Designing a helical minibinder against an Asgard C_GCAxxG_C_C family protein

The chemical problem at this site is to cover exposed methionine, leucine and phenylalanine side chains while accommodating the charged and polar groups around them. The target is a C_GCAxxG_C_C family protein from the Asgard group, or possibly one domain of it. All structures and outcomes here are computed, and no binding has been measured.

Target sequence: MSDSSKNTCAARELMNGMKASCSQAIFATFGPYMGEKRVDVETCMKIASAFSGGINLTGNVCGALTGALMAIGLEFGDGNPMNPKVAEISTRLLEEFKAINGSILCQDLIQYDGAGTEVDLMKAFENGAFDKCLKYVEDVSRLLTTYIE

Starting binder sequence: DVDDMEEEMEEFLEMLRRIRDEWRRRGRSDDKRSKAIERAIEFIERRFERERNSDGDGDDDEEDEEEEKKRQRSASMFQFMRQLLILILRNQ

The two are predicted to dock like this:
């Protein structure tokens, strides 16, 4: 609990250290503390590896959010597909993130269409689009901390 | 580690060059794929030279805020390189 709340900076530090994508940063930071059967950091990194760029650069759901959804599953899930707590917390995360940032989709958040070319991606980078990813990771970390306390 | 971003950029450039050279050796890349990887290499090369020239100032007058901005730019560059790799490899 207190260890989880101190993780607001830890996910950011993984990205700053060039150790993780946004989905890996969130899941590797929070996932090992979730649930009764701890999942190690290396496993979290592997599981979360394909979700960045809005699911492998398709511009879909932000990787920070997909990383958090995996952590929510570990903390609140019991494997039952009808689990109402998982649905409730996941909905709250998505709605609160959208209220703060305007969208849950990577393409909107960094203004890069997932079908764009390398030139479009370079232009997005030069316009500062990727500077915002640290903010999104911090926002998700903060929200997650409130749900698990 | 100090200079981690320069090391990451060099490793990324080497990886892109190997992919480009392998595609050339196989002989059947379309023009778009060839142009995309060449643009990627050129873009990273220019950014790498820009980073080197900035670090050449060597002055230790940087404040904590400047160091934080530098780390943020490194994180942004790393995420960009990752996504650029995905895009380069995505061709179907």
């Amino acid at each position: 609990m207190s260890d989880s709340s101190k993780n607001t900076c830890a996910a950011r530090e993984l990205m700053n250290g060039m150790k993780a994508s946004c989905s890996q940063a969130i899941f590797a930071t929070f996932g090992p503390y979730m649930g009764e059967k701890r999942v190690d950091v290396e496993t979290c990194m592997k599981i979360a590896s394909a979700f960045s760029g809005g699911i492998n650069l398709t511009g879909n759901v932000c990787g920070a959010l997909t990383g958090a959804l995996m952590a929510i599953g570990l903390e609140f899930g019991d494997g039952n597909p009808m689990n109402p707590k998982v649905a409730e917390i996941s909905t709250r995360l998505l709605e609160e993130f959208k209220a703060i940032n305007g969208s849950i989709l990577c393409q909107d958040l960094i203004q890069y269409d997932g079908a764009g070319t390398e030139v479009d991606l370079m232009k997005a980078f030069e316009n500062g689009a990727f500077d915002k990813c640290l903010k999104y990771v911090e926002d998700v970390s903060r929200l997650l901390t409130t749900y698990i306390e | 580690d100090v200079d981690d971003m320069e090391e990451e950029m060099e490793e990324f450039l080497e990886m892109l060059r190997r992919i480009r050279d392998e595609w050339r050796r196989r002989g059947r890349s379309d023009d778009k794929r060839s142009k995309a990887i060449e643009r990627a290499i050129e873009f990273i090369e220019r950014r790498f030279e820009r980073e080197r020239n900035s670090d050449g100032d060597g002055d230790d007058d940087e404040e904590d805020e400047e160091e934080e901005k530098k780390r943020q730019r490194s994180a942004s560059m790393f995420q960009f390189m990752r996504q650029l790799l995905i895009l380069i490899l995505r061709n179907q």

The binder has three helices. The third makes most of the contacts, running from target Arg12 and Met15 past Phe130 and Leu121 to the loop around Leu57. The second lies against the target stretch from Glu118 to Glu126, and the first meets target Met18. Every replacement is in the binder, and each variant is made from and compared with the running best, initially the starting design.

In D4L+R39E+Q79I, binder Asp4 originally grazes target Met18, Arg39 forms a salt bridge with target Glu118, and Gln79 packs against target Met15 and hydrogen-bonds to the Ala20 backbone. With these replacements, predicted binding stays about where it was. Leu4 rests on target Gly17 and Met18, Glu39 loses the salt bridge, and Ile79 meets target Met15, Phe130 and Cys133. Added nonpolar contact may offset the lost polar bonds. The starting design is retained.

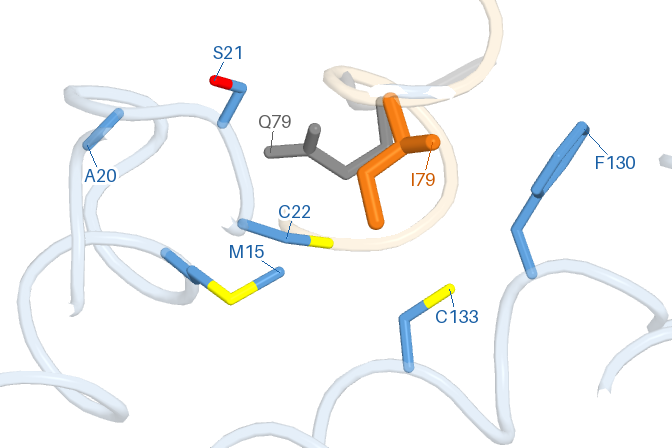
Q79I near target Met15, Ala20, Phe130 and Cys133, with the old side chain in gray, the new in orange and target residues in blue. Each close-up shows one of several predicted models, with close polar atoms joined by dashes; the text goes by what most predictions agree on, which may be fewer bonds.

A40L+E68R+M77K changes Ala40, which brushes target Met122, Glu68, which pairs with target Arg12, and Met77, which lies on target Phe125. The modelled interaction loses much of its strength against the running best. No reliable bound arrangement emerges. A charged lysine beside an aromatic face, or crowding at position 40, could be responsible, but the effects cannot be separated.

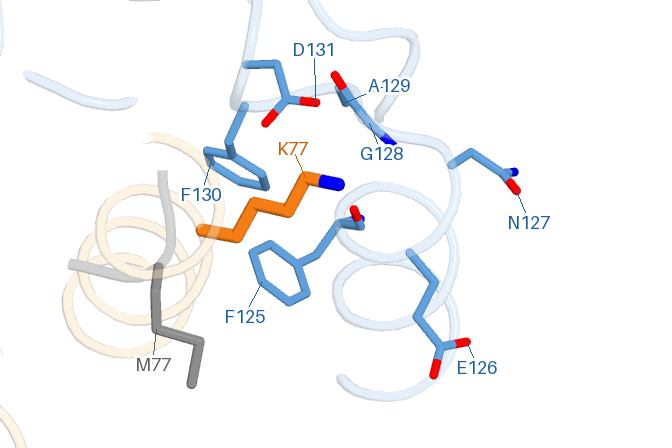
M77K near target Phe125 and Phe130, with the variant laid onto the earlier design's pose.

D4P alone replaces the aspartate that lightly touches target Met18. The prediction for D4P is a neutral change, and it is not kept. Proline makes the same marginal contact. The first turn of a helix often accepts proline, and this position seems to contribute little.

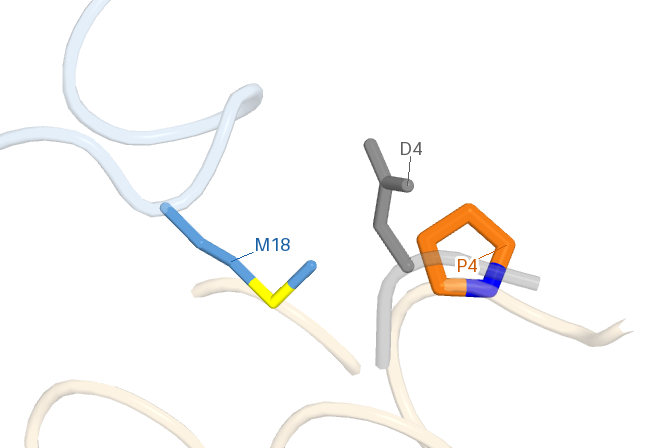
D4P beside target Met18.

In A75S+I86N+R90M, binder Ala75 starts at the fringe of target Met15 and Asn16, Ile86 packs against target Asn56 and Leu57, and Arg90 hydrogen-bonds to the backbone of target Leu57 and Gly114. Here predicted binding gets worse. Ser75 remains marginal, Asn86 keeps only Leu57, Met90 finds no lasting partner, and binder Leu87 also leaves Leu57. Methionine cannot donate arginine's hydrogen bonds and asparagine offers less nonpolar surface than isoleucine, so the grip on this loop probably loosens.

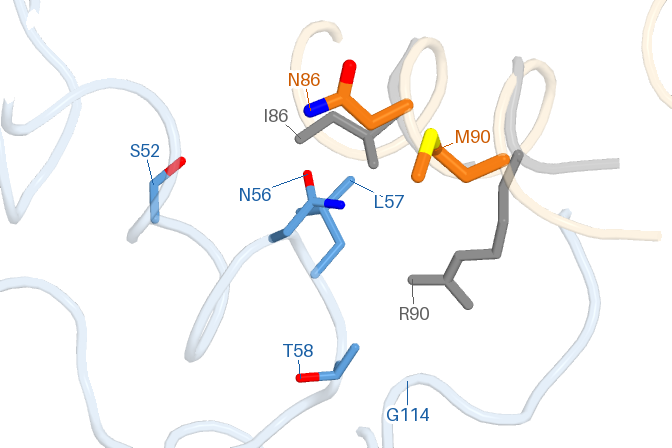
I86N+R90M beside target Asn56, Leu57 and Gly114.

L87R replaces a leucine seated against target Leu57, Thr117 and Glu118. This variant's interaction is predicted to be far weaker than that of the running best. The complex has no dependable placement. Although Glu118 might seem a partner for arginine, the likely problem is fitting a long, charged side chain into space suited to a compact hydrocarbon.

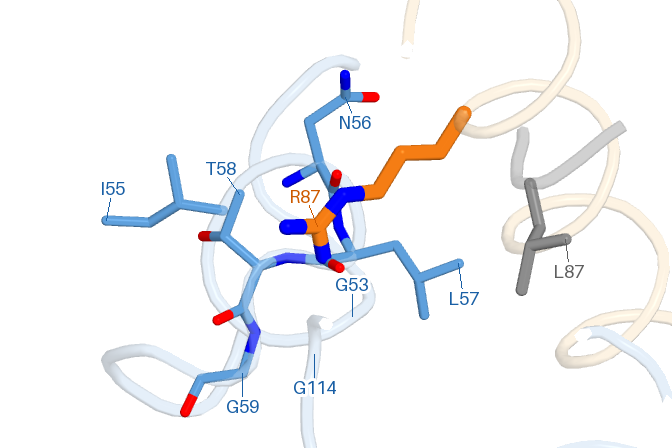
L87R near target Asn56, Leu57 and Gly114, superimposed on the earlier design's pose.

R39A+R71E+F78M alters the arginine paired with target Glu118, an arginine grazing target Asn16, and a phenylalanine on target Met18. In summary, it is a predicted setback. Ala39 gives up its salt bridge, Glu71 pairs with target Arg12 and hydrogen-bonds to Asn16, and Met78 touches target Met18 and Ala20. Binder Arg47 gains a bridge to target Glu126, but Glu68 loses Arg12, Gln72 loses Leu134 and Gln79 loses its backbone bond. The new contacts seem to displace existing ones. Since R39E also removes the Glu118 bridge in a neutral variant, that loss alone is an unconvincing explanation.

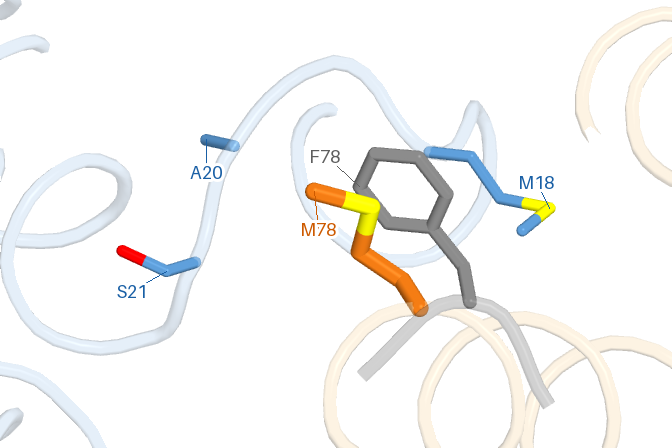
F78M beside target Met18, Ala20 and Ser21.

D4N+A36V+F43Y involves the peripheral Asp4, Ala36 against target Glu118, and Phe43 against target Met122, Phe125 and Glu126. When these are combined, modelled binding gets much worse. No trustworthy complex is obtained. Position 4 accepts both leucine and proline, so suspicion falls on the second helix, where a branched valine or an added hydroxyl may disturb close packing.

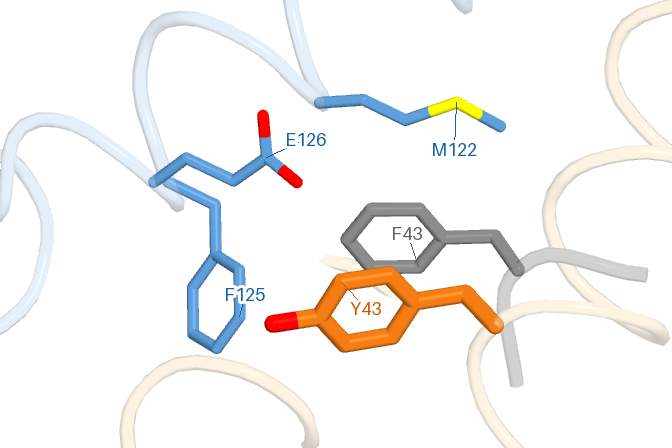
F43Y near target Met122, Phe125 and Glu126, overlaid on the earlier design's pose.

In E68R+R71Q+Q72I, the outgoing residues are Glu68, paired with target Arg12, Arg71, at the edge of target Asn16, and Gln72, against target Leu134. The computed interaction gains strength, and this variant becomes the running best. Arg68 forms a salt bridge with target Glu138 despite lying near the like-charged Arg12. Gln71 packs against target Asn16 and Ile72 against target Asp131, while binder Ser74 now bonds to the Asn16 backbone and Ala75 settles on target Met15. Removing the charge at 71 may make room for one at 68, though no replacement is isolated. E68R also occurs in A40L+E68R+M77K, so that variant's loss probably depends on the accompanying changes.

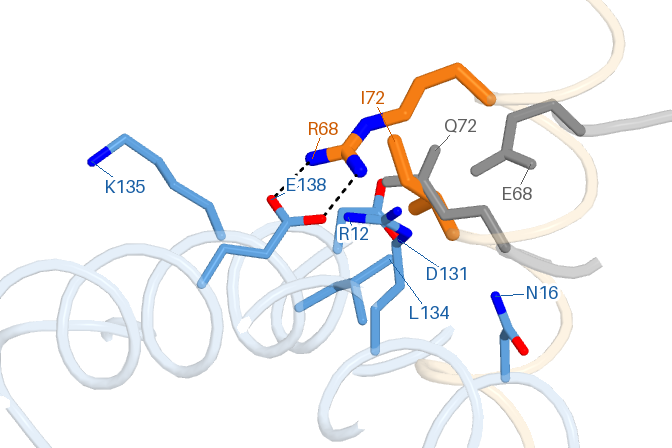
E68R+Q72I among target Arg12, Asp131, Leu134 and Glu138.

D4M+I72N+S76W changes Asp4 again, along with Ile72 on target Asp131 and Ser76, which packs against target Phe130 and hydrogen-bonds to Asp131. The computed result is a large setback. The binder has no convincing position on the target. Tryptophan is the likeliest cause, because it removes the serine hydroxyl and adds a bulky ring at a close contact, although Asn72 may contribute.

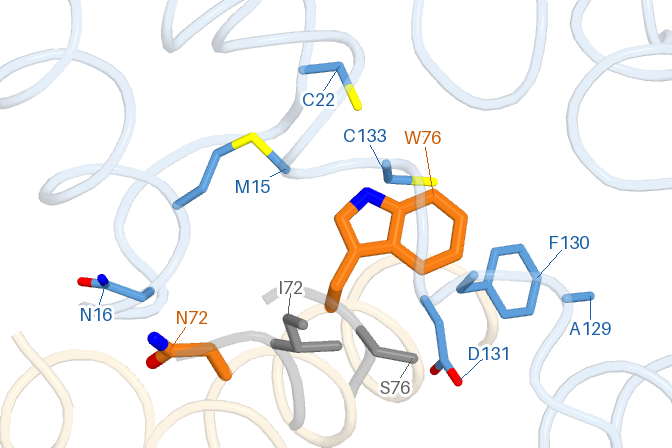
S76W+I72N near target Met15, Phe130 and Asp131, laid onto the earlier design's pose.

A75I+F80E+L84M replaces Ala75 on target Met15 and Leu134, Phe80 amid target Leu121, Met122, Phe125 and Phe130, and Leu84 on target Leu121. Predicted binding falls sharply. The bound geometry is too uncertain to read. Burying glutamate in a hydrophobic cluster should be costly, and the larger residue at 75 may add crowding.

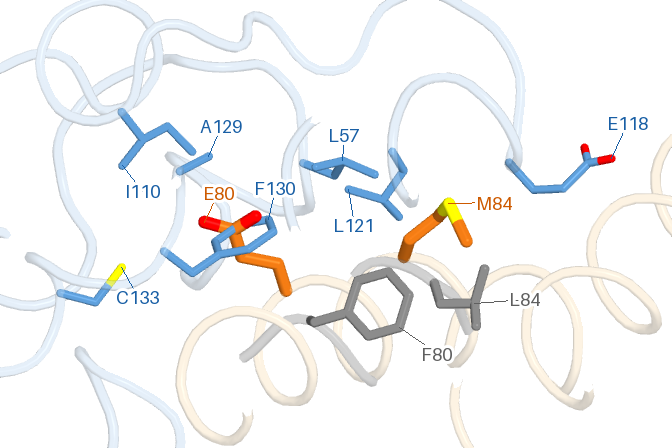
F80E+L84M near target Leu57, Leu121 and Phe130, superimposed on the earlier design's pose.

M5Q+A40V+L84Q changes Met5 on target Met18, Ala40 near target Met122 and Leu84 on target Leu121. The interaction is expected to lose a great deal of strength against the running best. No clear docking arrangement is found. The glutamines put polar amides against nonpolar partners, and valine, like leucine earlier, may be too large for position 40. Any of these could account for the loss.

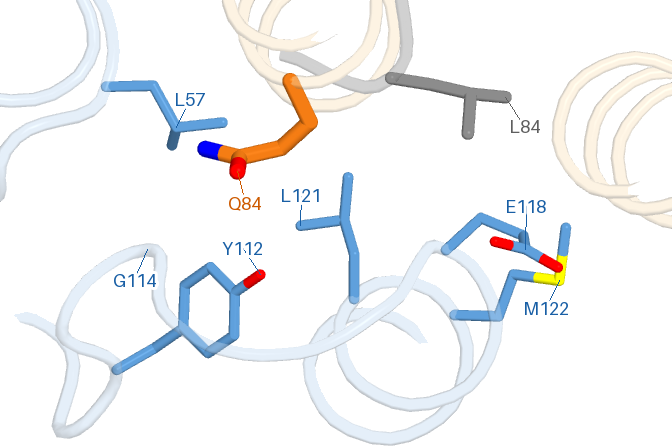
L84Q near target Leu57, Glu118 and Leu121, overlaid on the earlier design's pose.

In E7R+F80Y+R82T, binder Glu7 has no regular target partner, Phe80 sits in the hydrophobic cluster, and Arg82 touches target Ser21 and hydrogen-bonds to Ser52. The predicted change is neutral, so the running best stands. Arg7 stays clear of the target, Tyr80 preserves the phenylalanine's contacts, and Thr82 loses those of the arginine. Binder Met9 and Met81 gain contact with target Met18. The cluster apparently accepts a hydroxyl when the aromatic ring remains.

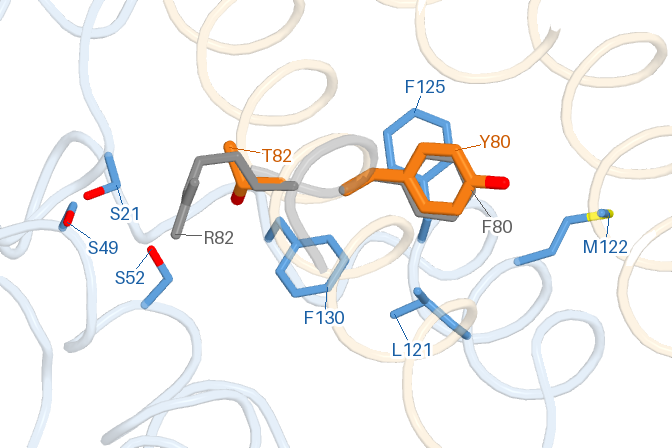
F80Y+R82T with target Ser21, Ser52, Leu121, Phe125 and Phe130.

F80R by itself replaces the ring lying among target Leu121, Met122, Phe125 and Phe130. With this replacement, predicted binding gets far worse. No credible complex forms in the model. The loss belongs to position 80 alone and, together with the glutamate and tyrosine variants, suggests that the cluster suits an uncharged ring and rejects charge of either sign.

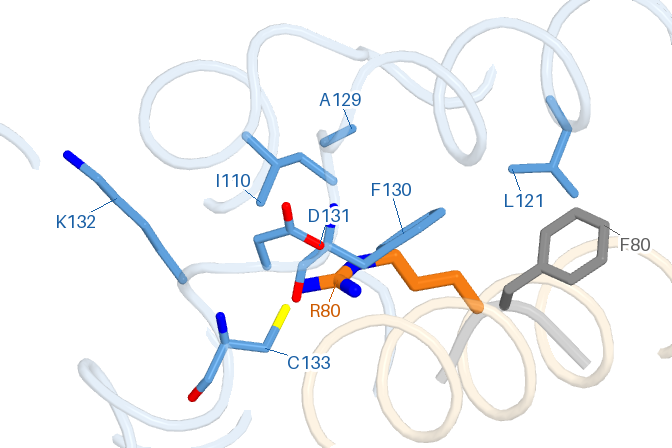
F80R near target Leu121, Phe130 and Cys133, laid onto the earlier design's pose.

Q83A shortens a glutamine that packs against target Leu57, Leu121 and Phe130. The modelled interaction gains strength over the running best, and Q83A is carried forward. Ala83 keeps the target leucines but no longer reaches Phe130, and binder Arg39 picks up target Val119. The glutamine amide has no hydrogen-bond partner on the target, so removing it probably avoids burying an unsatisfied polar group. Alanine also favors a helix.

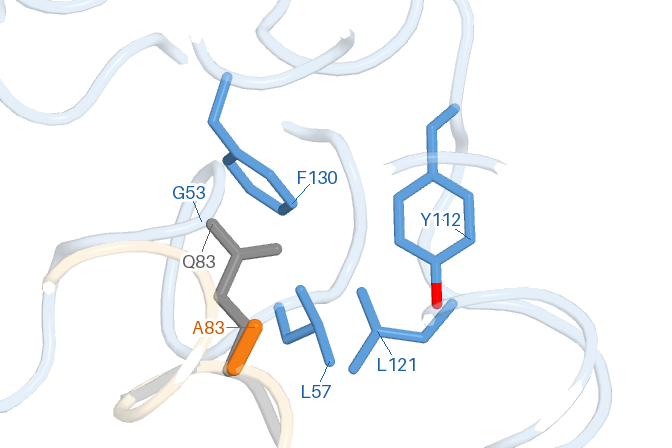
Q83A among target Leu57, Leu121 and Phe130.

F48L+F78I+L87I changes Phe48, which has no persistent target contact, Phe78, now on target Met18 and Ala20, and Leu87, now on target Leu57 and Leu121. The prediction is an improvement, making this the running best. Leu48 stays off the interface and Ile78 keeps only Met18, while Ile87 adds target Thr117 and Glu118 to the leucines. Binder Gln71 gains target Arg12 and a backbone hydrogen bond with Asn16, though Gln79 loses its bond to target Ala20. Isoleucine may fit position 87 better while keeping the nonpolar character that arginine lacks, but the credit belongs to the set.

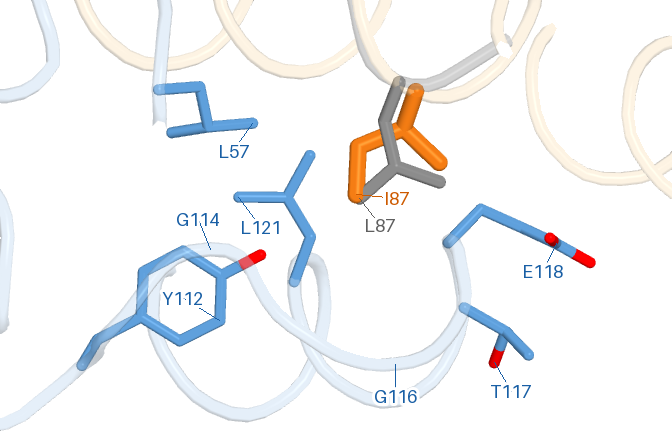
L87I among target Leu57, Thr117, Glu118 and Leu121.

D1A+S29A+S34G replaces Asp1, which skims target Asn16, and two serines without steady target partners. Predicted binding is essentially unchanged, and the variant is set aside. The new residues are just as detached. Binder Glu8 gains a salt bridge with target Lys19, while Asp4 loses target Gly17 and Ser74 its bond to the Asn16 backbone. These peripheral shifts may cancel.

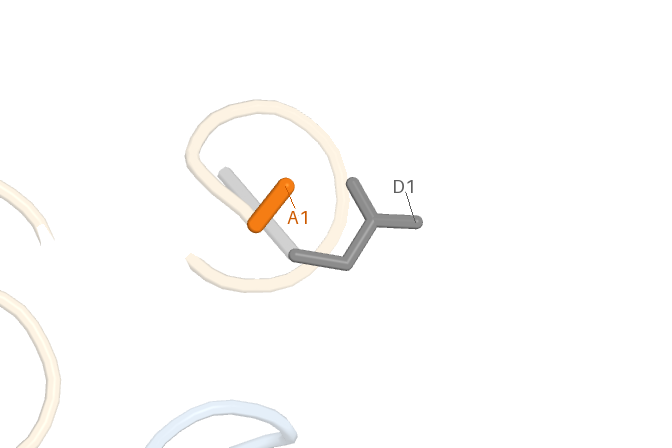
D1A, with no target residue close enough to be drawn.

R47G+A75R+F80L changes Arg47 on target Phe125, Ala75 on target Met15 and Leu134, and Phe80 in the hydrophobic cluster. The predicted interaction is much weaker than that of the running best. Its pose cannot be established. Glycine removes packing and may destabilize the second helix, arginine may crowd position 75, and leucine lacks the ring at 80. Whether leucine alone would be tolerated remains open.

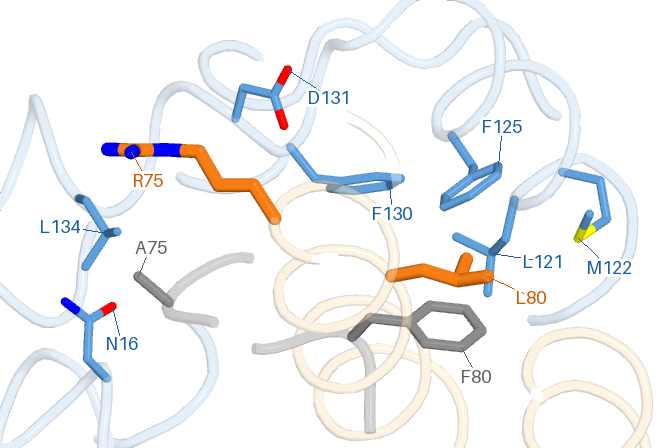
F80L+A75R with target Asn16, Leu121, Phe125, Phe130 and Leu134.

In K35Q+S74A+R82N, binder Lys35 is off the interface, Ser74 hydrogen-bonds to target Asn16, and Arg82 bonds to target Ser52, Asn56 and the Ser49 backbone. This is computed to be a neutral change and is not adopted. Gln35 remains free, Ala74 only packs against Asn16, and Asn82 keeps the Ser52 bond. Binder Ile88 gains target Glu118, while Gln71 loses its backbone bond with Asn16. As with R82T, the arginine's hydrogen bonds seem dispensable, perhaps because water can replace them.

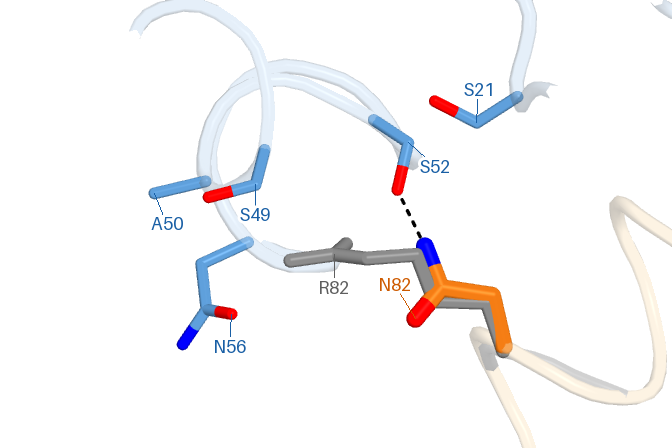
R82N beside target Ser49, Ser52 and Asn56.

The best design overall is F48L+E68R+R71Q+Q72I+F78I+Q83A+L87I. It has a confidently modelled interface and is predicted to bind far better than the starting design.

Final binder sequence: DVDDMEEEMEEFLEMLRRIRDEWRRRGRSDDKRSKAIERAIEFIERRLERERNSDGDGDDDEEDEEERKKQIRSASMIQFMRALLIIILRNQ

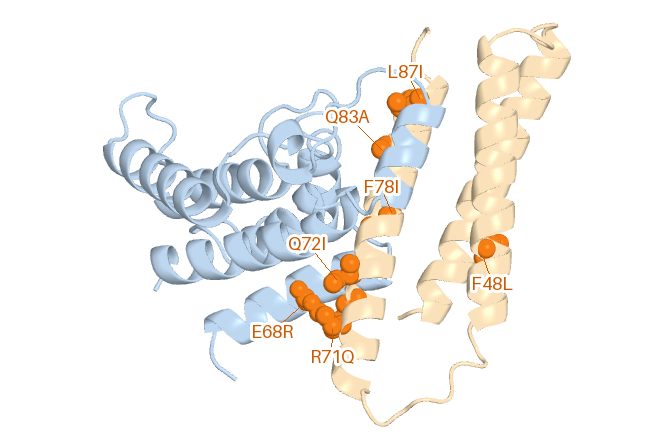
The whole final complex, with the target in pale blue, the binder in pale orange and side chains that differ from the start as orange spheres.

For this target, the predictions favor an uncharged aromatic, phenylalanine or tyrosine, at binder position 80 against target Leu121, Met122, Phe125 and Phe130. Beside it they favor alanine at 83 and a branched hydrocarbon at 87, with isoleucine in the best design, covering target Leu57 and Leu121. Charge at 80 and arginine at 87 are the clearest things to avoid.

Evidence from combined replacements is less certain. It supports keeping binder Phe43, Met77, Leu84 and Ile86 for nonpolar packing, small residues at 36, 40, 75 and 76, and Arg90 for hydrogen bonds to the target backbone. Arg68, Gln71 and Ile72 are favored together along the polar edge formed by target Arg12, Asn16, Asp131 and Glu138. Binder positions 1, 4, 74 and 82 appear more forgiving, and extra polar bonds at the rim do not reliably improve predicted binding.